Engineer: The target is a bacterial peroxiredoxin, an enzyme that reduces peroxides, and the binder is a 67-residue minibinder with two helices.

Target: MGFKRHATAHWEGNLETGQGRMSTPQSGLFDGTRYSFKTRFGDEKGSNPEELLAAAHAGCYSMALSFILQNAGHTAERIDTRADVQMEMSPGPHATGVHLTVSAKVPGISAEEFAGFAENAKENCVISKALGIPVTMDATFG

Starting binder: GGGISPEDLEEDRQIYEAYMDIMDPIAERARETESPEEHEELLLRLAMLVMMLMSTLARRAEERAAQ

This is the structural model for those sequences.
């Protein structure tokens, strides 16, 4: 049985004074979740495109690493990935880099082998390829 | 033993690769566009596709564990 997934978003007003909502109606993960300039660039609570992108980047990286390892004959017991997006406000709001912090438990490989797989995953992750800004990484084995 | 069966691994790989076939052109356009608005839209589209892929693979893993 196949099924479809979808997400919706809409925006009101101009970039700096407007607001938007995003939803994933089927899962309920986002349900009219508000985002605005303040949730994007200030300290107002709520989801924002950069946080959503960071979550997708961490997920993309983790899946890429898992499949790279599996193709090499290894199975990760656990992969934890954190993505931190660095933002600058001048000349206008923009991301300047992403730092990935990765830790994994992978039986049967060395720390040096892991570092190679981790770098490969960073380069193969589709979010890394799309960003057009530097992606850096600390990968810890164990 | 251990881990995922060969058949399940191949199916998950095919699903992953099908999503990559959709996402790779979007990522290429995101790198090439000079429009900040289009770049942001494409990144959000990719993020949603990644979340859909993650959900799909997680659900398949749960279904295998329940068997």

What does the site look like?

Analyst: It is a largely hydrophobic helical surface bordered by strands and loops. The binder's first helix lies against target M63, F67, Q70 and V126, while its second covers target F30, A55, A56 and I127. Charged target residues R5 and K129 offer polar contacts. All structures and outcomes here are computed, with no measurements behind them.

Engineer: Would swapping the starting binder for the L9K+R13K+H39L variant improve our hit?

Analyst: No, it is a predicted setback, with no reliable binding pose. Binder L9 rests on target Q70, R13 grazes target F67 and N71, and H39 hydrogen-bonds to the backbone of target A130. Leucine's side chain cannot make that bond, which may matter, but the three effects are inseparable.

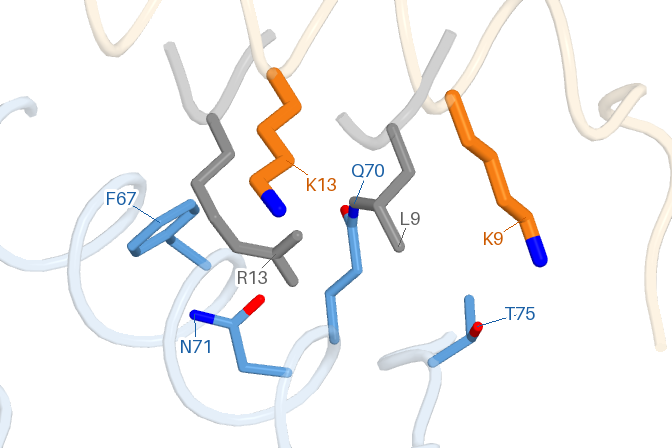
Binder R13K and L9K near target F67, Q70 and N71, with old side chains gray, new ones orange and target residues blue. These views use one predicted model apiece and draw its polar contacts as dashes; the text counts only contacts that most of the models share.

Engineer: Briefly: A18Q+M51L+M52D+M54Q and binding?

Analyst: The prediction improves, making this the running best. Binder Q18 reaches target F3, as do binder Y19 and I22. Binder L51 keeps methionine's contacts with target F30 and A55 and adds target L52 and A56. Where binder M52 simply leans on target R5, aspartate forms a salt bridge and also hydrogen-bonds to target S27. Binder Q54 keeps target M63 but loses G59. Fuller packing and charge pairing plausibly help, though the credit belongs to the set.

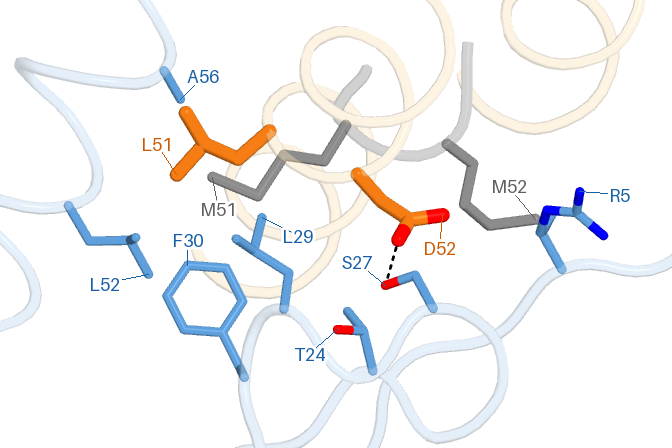
Binder M51L and M52D among target R5, S27, F30, L52 and A56.

Engineer: Is L49K something I'd regret ordering, binding-wise?

Analyst: Probably; predicted binding gets far worse, and no dependable pose emerges. Binder L49, in the second helix, packs against target R5. Lysine presumably trades that nonpolar contact for a positive charge beside a positive arginine.

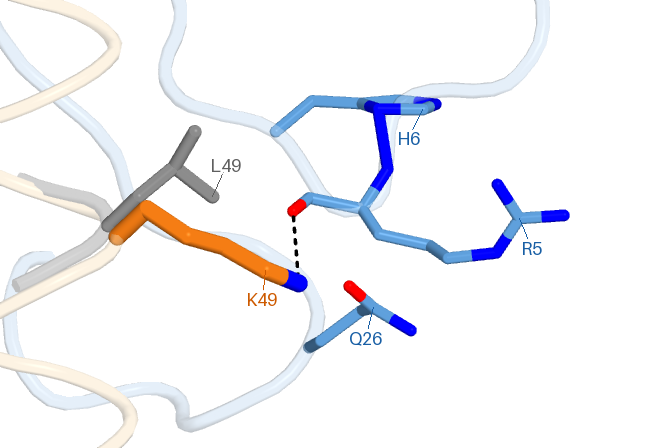
Binder L49K beside target R5 and H6.

Engineer: Does binding survive Q18L intact?

Analyst: No, it is predicted to weaken sharply, leaving the binder's placement uncertain. Binder Q18, in the first helix, lies against target F3. Leucine would seem a natural partner for phenylalanine, so the contacts don't explain this loss.

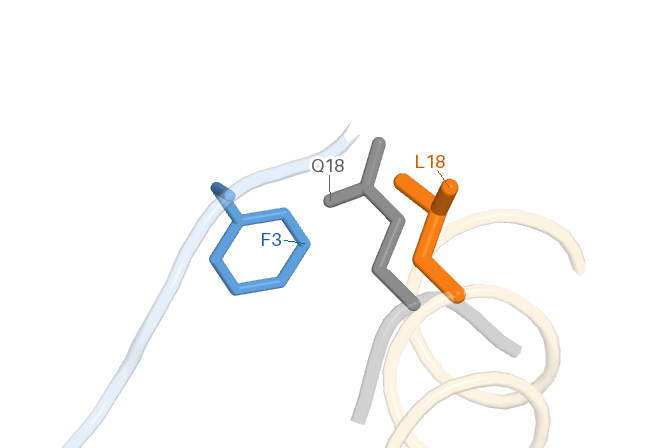
Binder Q18L beside target F3.

Engineer: How would Q14R+Y19F+R45E change the interaction with the target?

Analyst: It is expected to strengthen it, and all three carry forward. Binder F19 still sits on target F3 and R5, giving up tyrosine's hydrogen bond to R5, so the ring appears sufficient here. Binder position 14 has no stable contact either way, and E45 newly brushes target A7. Binder M48 and L57 lose contact with target S23 and F67, respectively. The source of the gain is unclear.

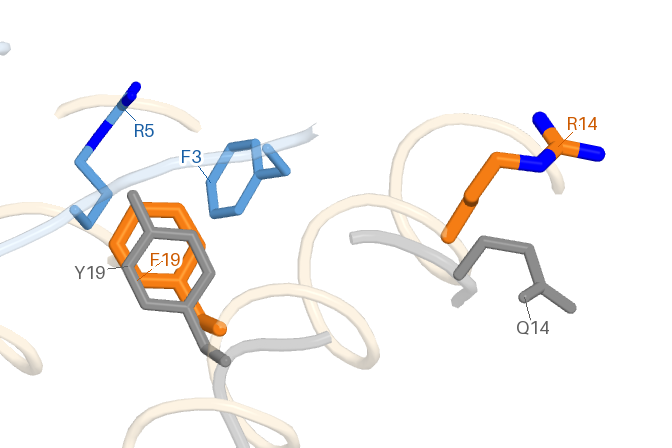
Binder Y19F and Q14R, with target F3 and R5.

Engineer: Which direction does binding move with Q18H+F19Y+L49N?

Analyst: Steeply downward in the prediction, without a trustworthy pose. Binder Q18 and F19 cover target F3, and L49 lies along target R5 and H6. Tyrosine at 19 has already been compatible with a bound pose, so suspicion falls more on the histidine or the shorter, polar asparagine.

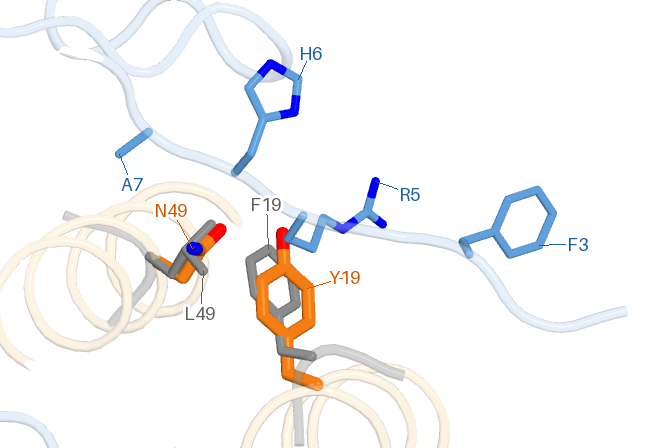
Binder L49N and F19Y near target F3, R5, H6 and A7.

Engineer: Would swapping the running best for the L53Q variant improve our hit?

Analyst: No, the predicted setback is large, and the binder has no convincing placement. Binder L53, in the second helix, packs against target M63. An amide may suit that methionine less well in this sequence, but with no pose to inspect, the cause stays open.

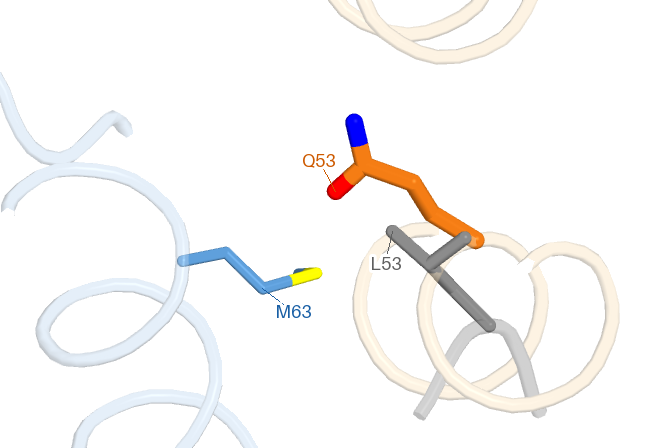
Binder L53Q beside target M63.

Engineer: Briefly: L51Q and binding?

Analyst: It impairs predicted binding. Binder L51 nestles against target F30, A55 and A56, whereas glutamine keeps only F30. Binder R31 picks up target G132, evidently without compensating. This nonpolar patch seems to want a hydrocarbon side chain that reaches the two alanines.

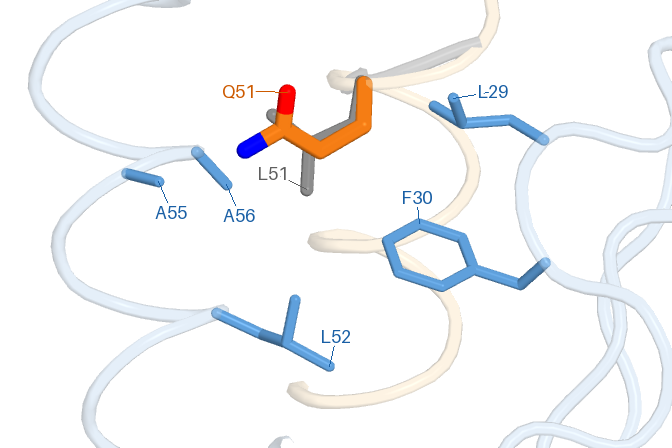
Binder L51Q among target F30, L52, A55 and A56.

Engineer: Is A30M something I'd regret ordering?

Analyst: Probably; modelled binding is much worse, and the pose becomes unreliable. Binder A30, in the first helix, meets target A130. Two alanines in contact imply a close approach, likely leaving too little room for methionine.

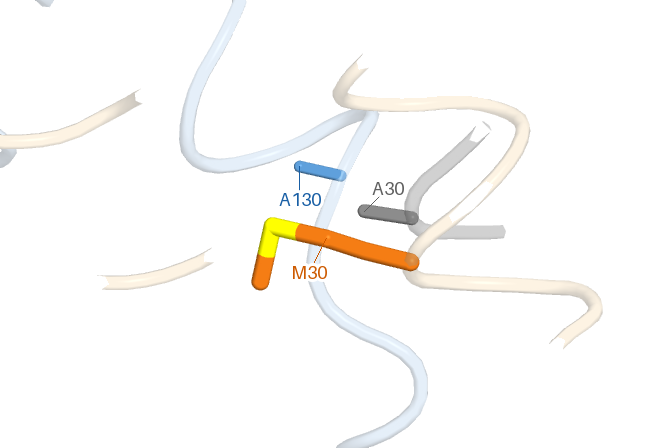
Binder A30M beside target A130.

Engineer: Does binding survive L9Y+Y16F+E45K intact?

Analyst: No, it weakens in the prediction. Binder Y9 sits more firmly on target Q70 than leucine does, but F16 only skims target M63, losing tyrosine's light touch on target A64. Binder position 45 brushes target A7 with either charge, and binder A30 loses target A130. One fuller contact does not guarantee a better interface.

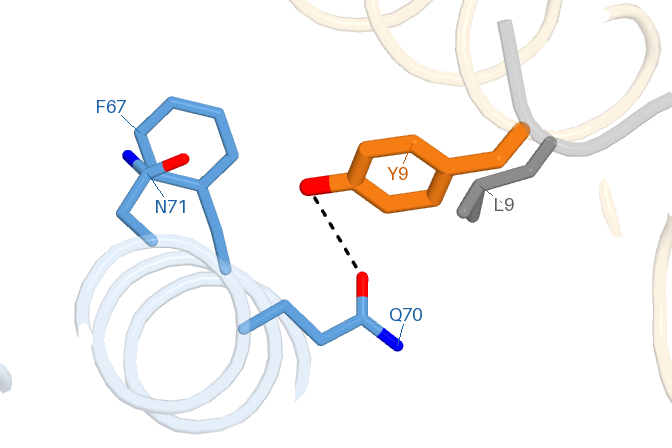
Binder L9Y near target F67, Q70 and N71.

Engineer: How would D24Q+H39I+D52H change the interaction?

Analyst: It is predicted to weaken it greatly, and the binder shifts. Binder H52 loses aspartate's salt bridge to target R5 and hydrogen bond to target S27. Binder I39 loses histidine's bonds to the backbone of target A130 and L131. Position 24 grazes target V126 and K129 either way, while binder Q18 and F19 leave target F3. Removing polar anchors at both ends plausibly lets the binder slide.

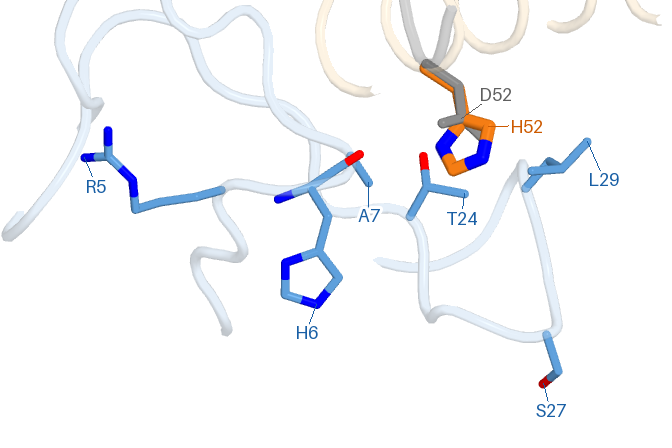
Binder D52H near target R5, T24 and S27.

Engineer: Which direction does binding move with A30N+R31A+A47L?

Analyst: Far downward, as modelled, with no credible pose. Binder A30 meets target A130, R31 hydrogen-bonds to the backbone of target K129, and A47 sits lightly against target L52, L53, A56 and I127. Enlarging both alanines may crowd the interface, and alanine cannot make arginine's bond. Any of these could be responsible.

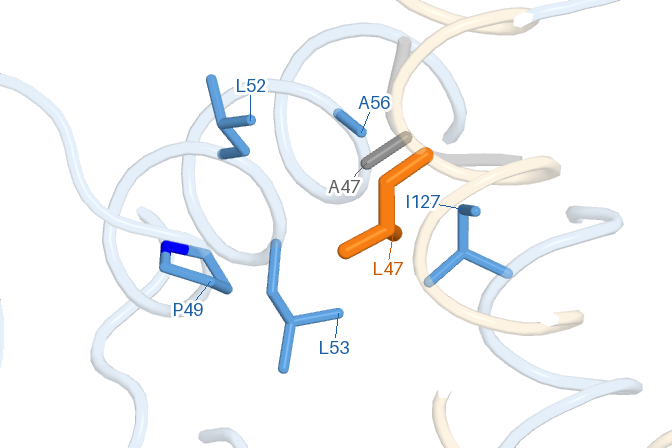
Binder A47L among target L52, L53, A56 and I127.

Engineer: Would swapping the running best for the M23L variant improve our hit?

Analyst: Yes, it is a predicted improvement, and leucine stays. Both side chains rest on target V126 from the first helix, but binder Y16 and L57 now pack against target M63 as well. The branched, less flexible leucine may seat the helices better.

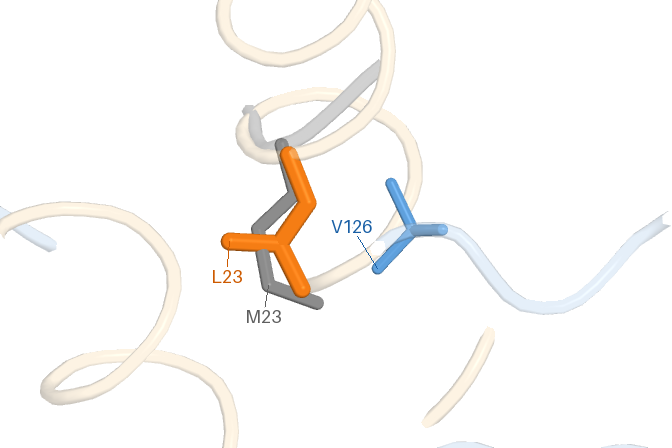
Binder M23L beside target V126.

Engineer: Briefly: F19S+L23N+D52E and binding?

Analyst: It severely impairs predicted binding, and no clear pose remains. Binder F19 covers target F3 and R5, and L23 covers target V126, so small polar replacements probably forfeit both patches. Glutamate keeps the charge that binder D52 offers target R5, but its extra length cannot be judged separately.

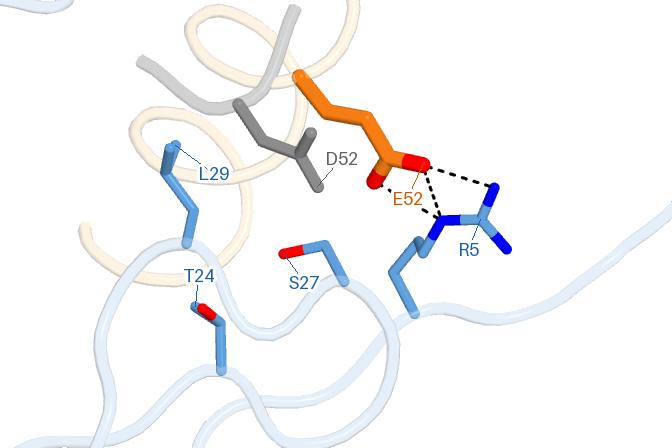
Binder D52E near target R5, T24 and S27.

Engineer: Is E17M something I'd regret ordering?

Analyst: Not really; predicted binding is about unchanged, and the running best keeps glutamate. Neither side chain at this first-helix position holds a contact with the target. Elsewhere, binder A47 gains target L53, while binder R13 and L57 lose target F67 and M63, respectively.

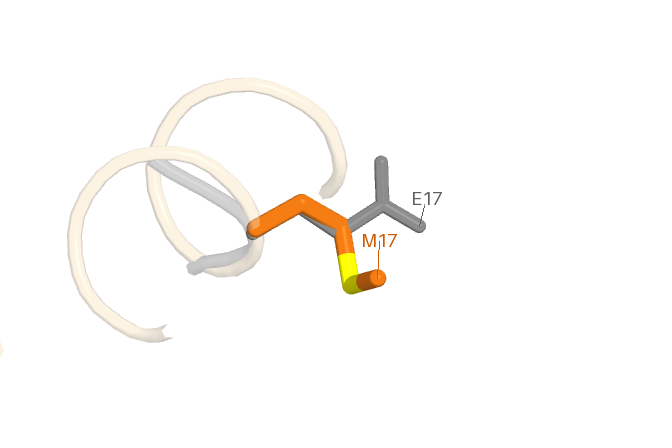
Binder E17M, with no target residue close enough to draw.

Engineer: Does binding survive L23W+E40Q+L49T intact?

Analyst: No, it is expected to weaken drastically, with the pose in doubt. Tryptophan may be too bulky where binder L23 meets target V126. Neutralizing binder E40 removes a salt bridge to target R40, though also a like charge near target E50. Threonine may be too short to replace binder L49 along target R5, H6 and A7.

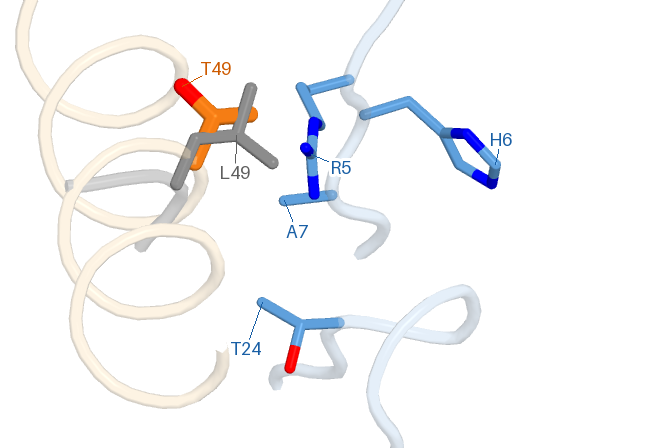
Binder L49T near target R5, H6 and A7.

Engineer: How would M20Q+D24E+L53Q change the interaction?

Analyst: It is predicted to strengthen it, so all three are kept. The longer binder E24 preserves the salt bridge to target K129 and adds packing on target V126, which binder A27 now reaches too. Binder Q20 grazes V126 just as methionine does. Binder Q53 retains target M63, though binder L57 loses it. L53Q alone fares badly in the earlier sequence, so its effect apparently depends on context, here including L23, Q20 and E24.

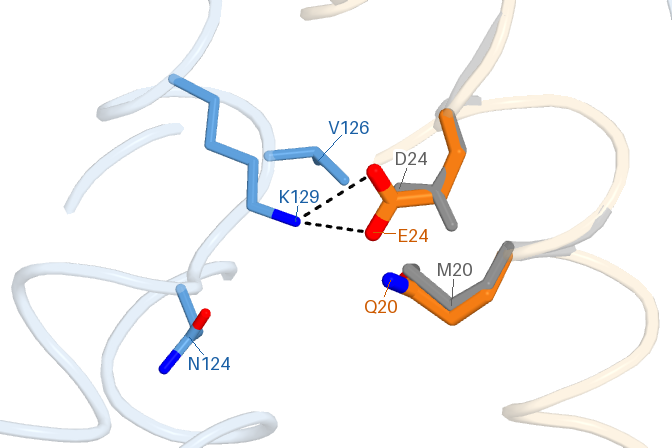
Binder D24E and M20Q near target N124, V126 and K129.

Engineer: Which design comes out best overall?

Analyst: That last variant, which has a confidently modelled interface and is predicted to bind far better than the start.

Final binder: GGGISPEDLEEDRRIYEQFQDILEPIAERARETESPEEHEELLLELAMLVLDQQSTLARRAEERAAQ

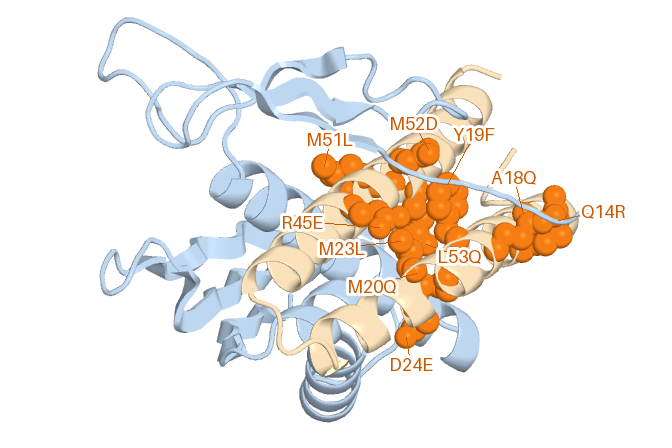
The final complex, with the target pale blue, the binder pale orange and side chains that differ from the start as orange spheres.

Engineer: What does this target want from a binder?

Analyst: The predictions favor a nonpolar center with polar anchors around it. Single substitutions give the clearest evidence: leucine at binder 51 for the target F30, A55 and A56 patch, leucine at 49 along target R5, leucine at 23 on target V126, a small alanine at 30 against target A130, and glutamine at 18 on target F3.

Support for the rest comes from grouped substitutions. The favored design has an aromatic ring at binder 19, a small residue at 47, aspartate at 52 for target R5 and S27, and glutamate at 24 for target K129. Binder R31 and H39 hydrogen-bond to the target backbone at K129 and A130.

The predictions argue against bulk at binder 30, polar or positive side chains at 49, an amide at 51, leucine at 18, and stripping out the polar anchors. Glutamine at 53 is favored only in some company, so it should be judged with the rest of the sequence.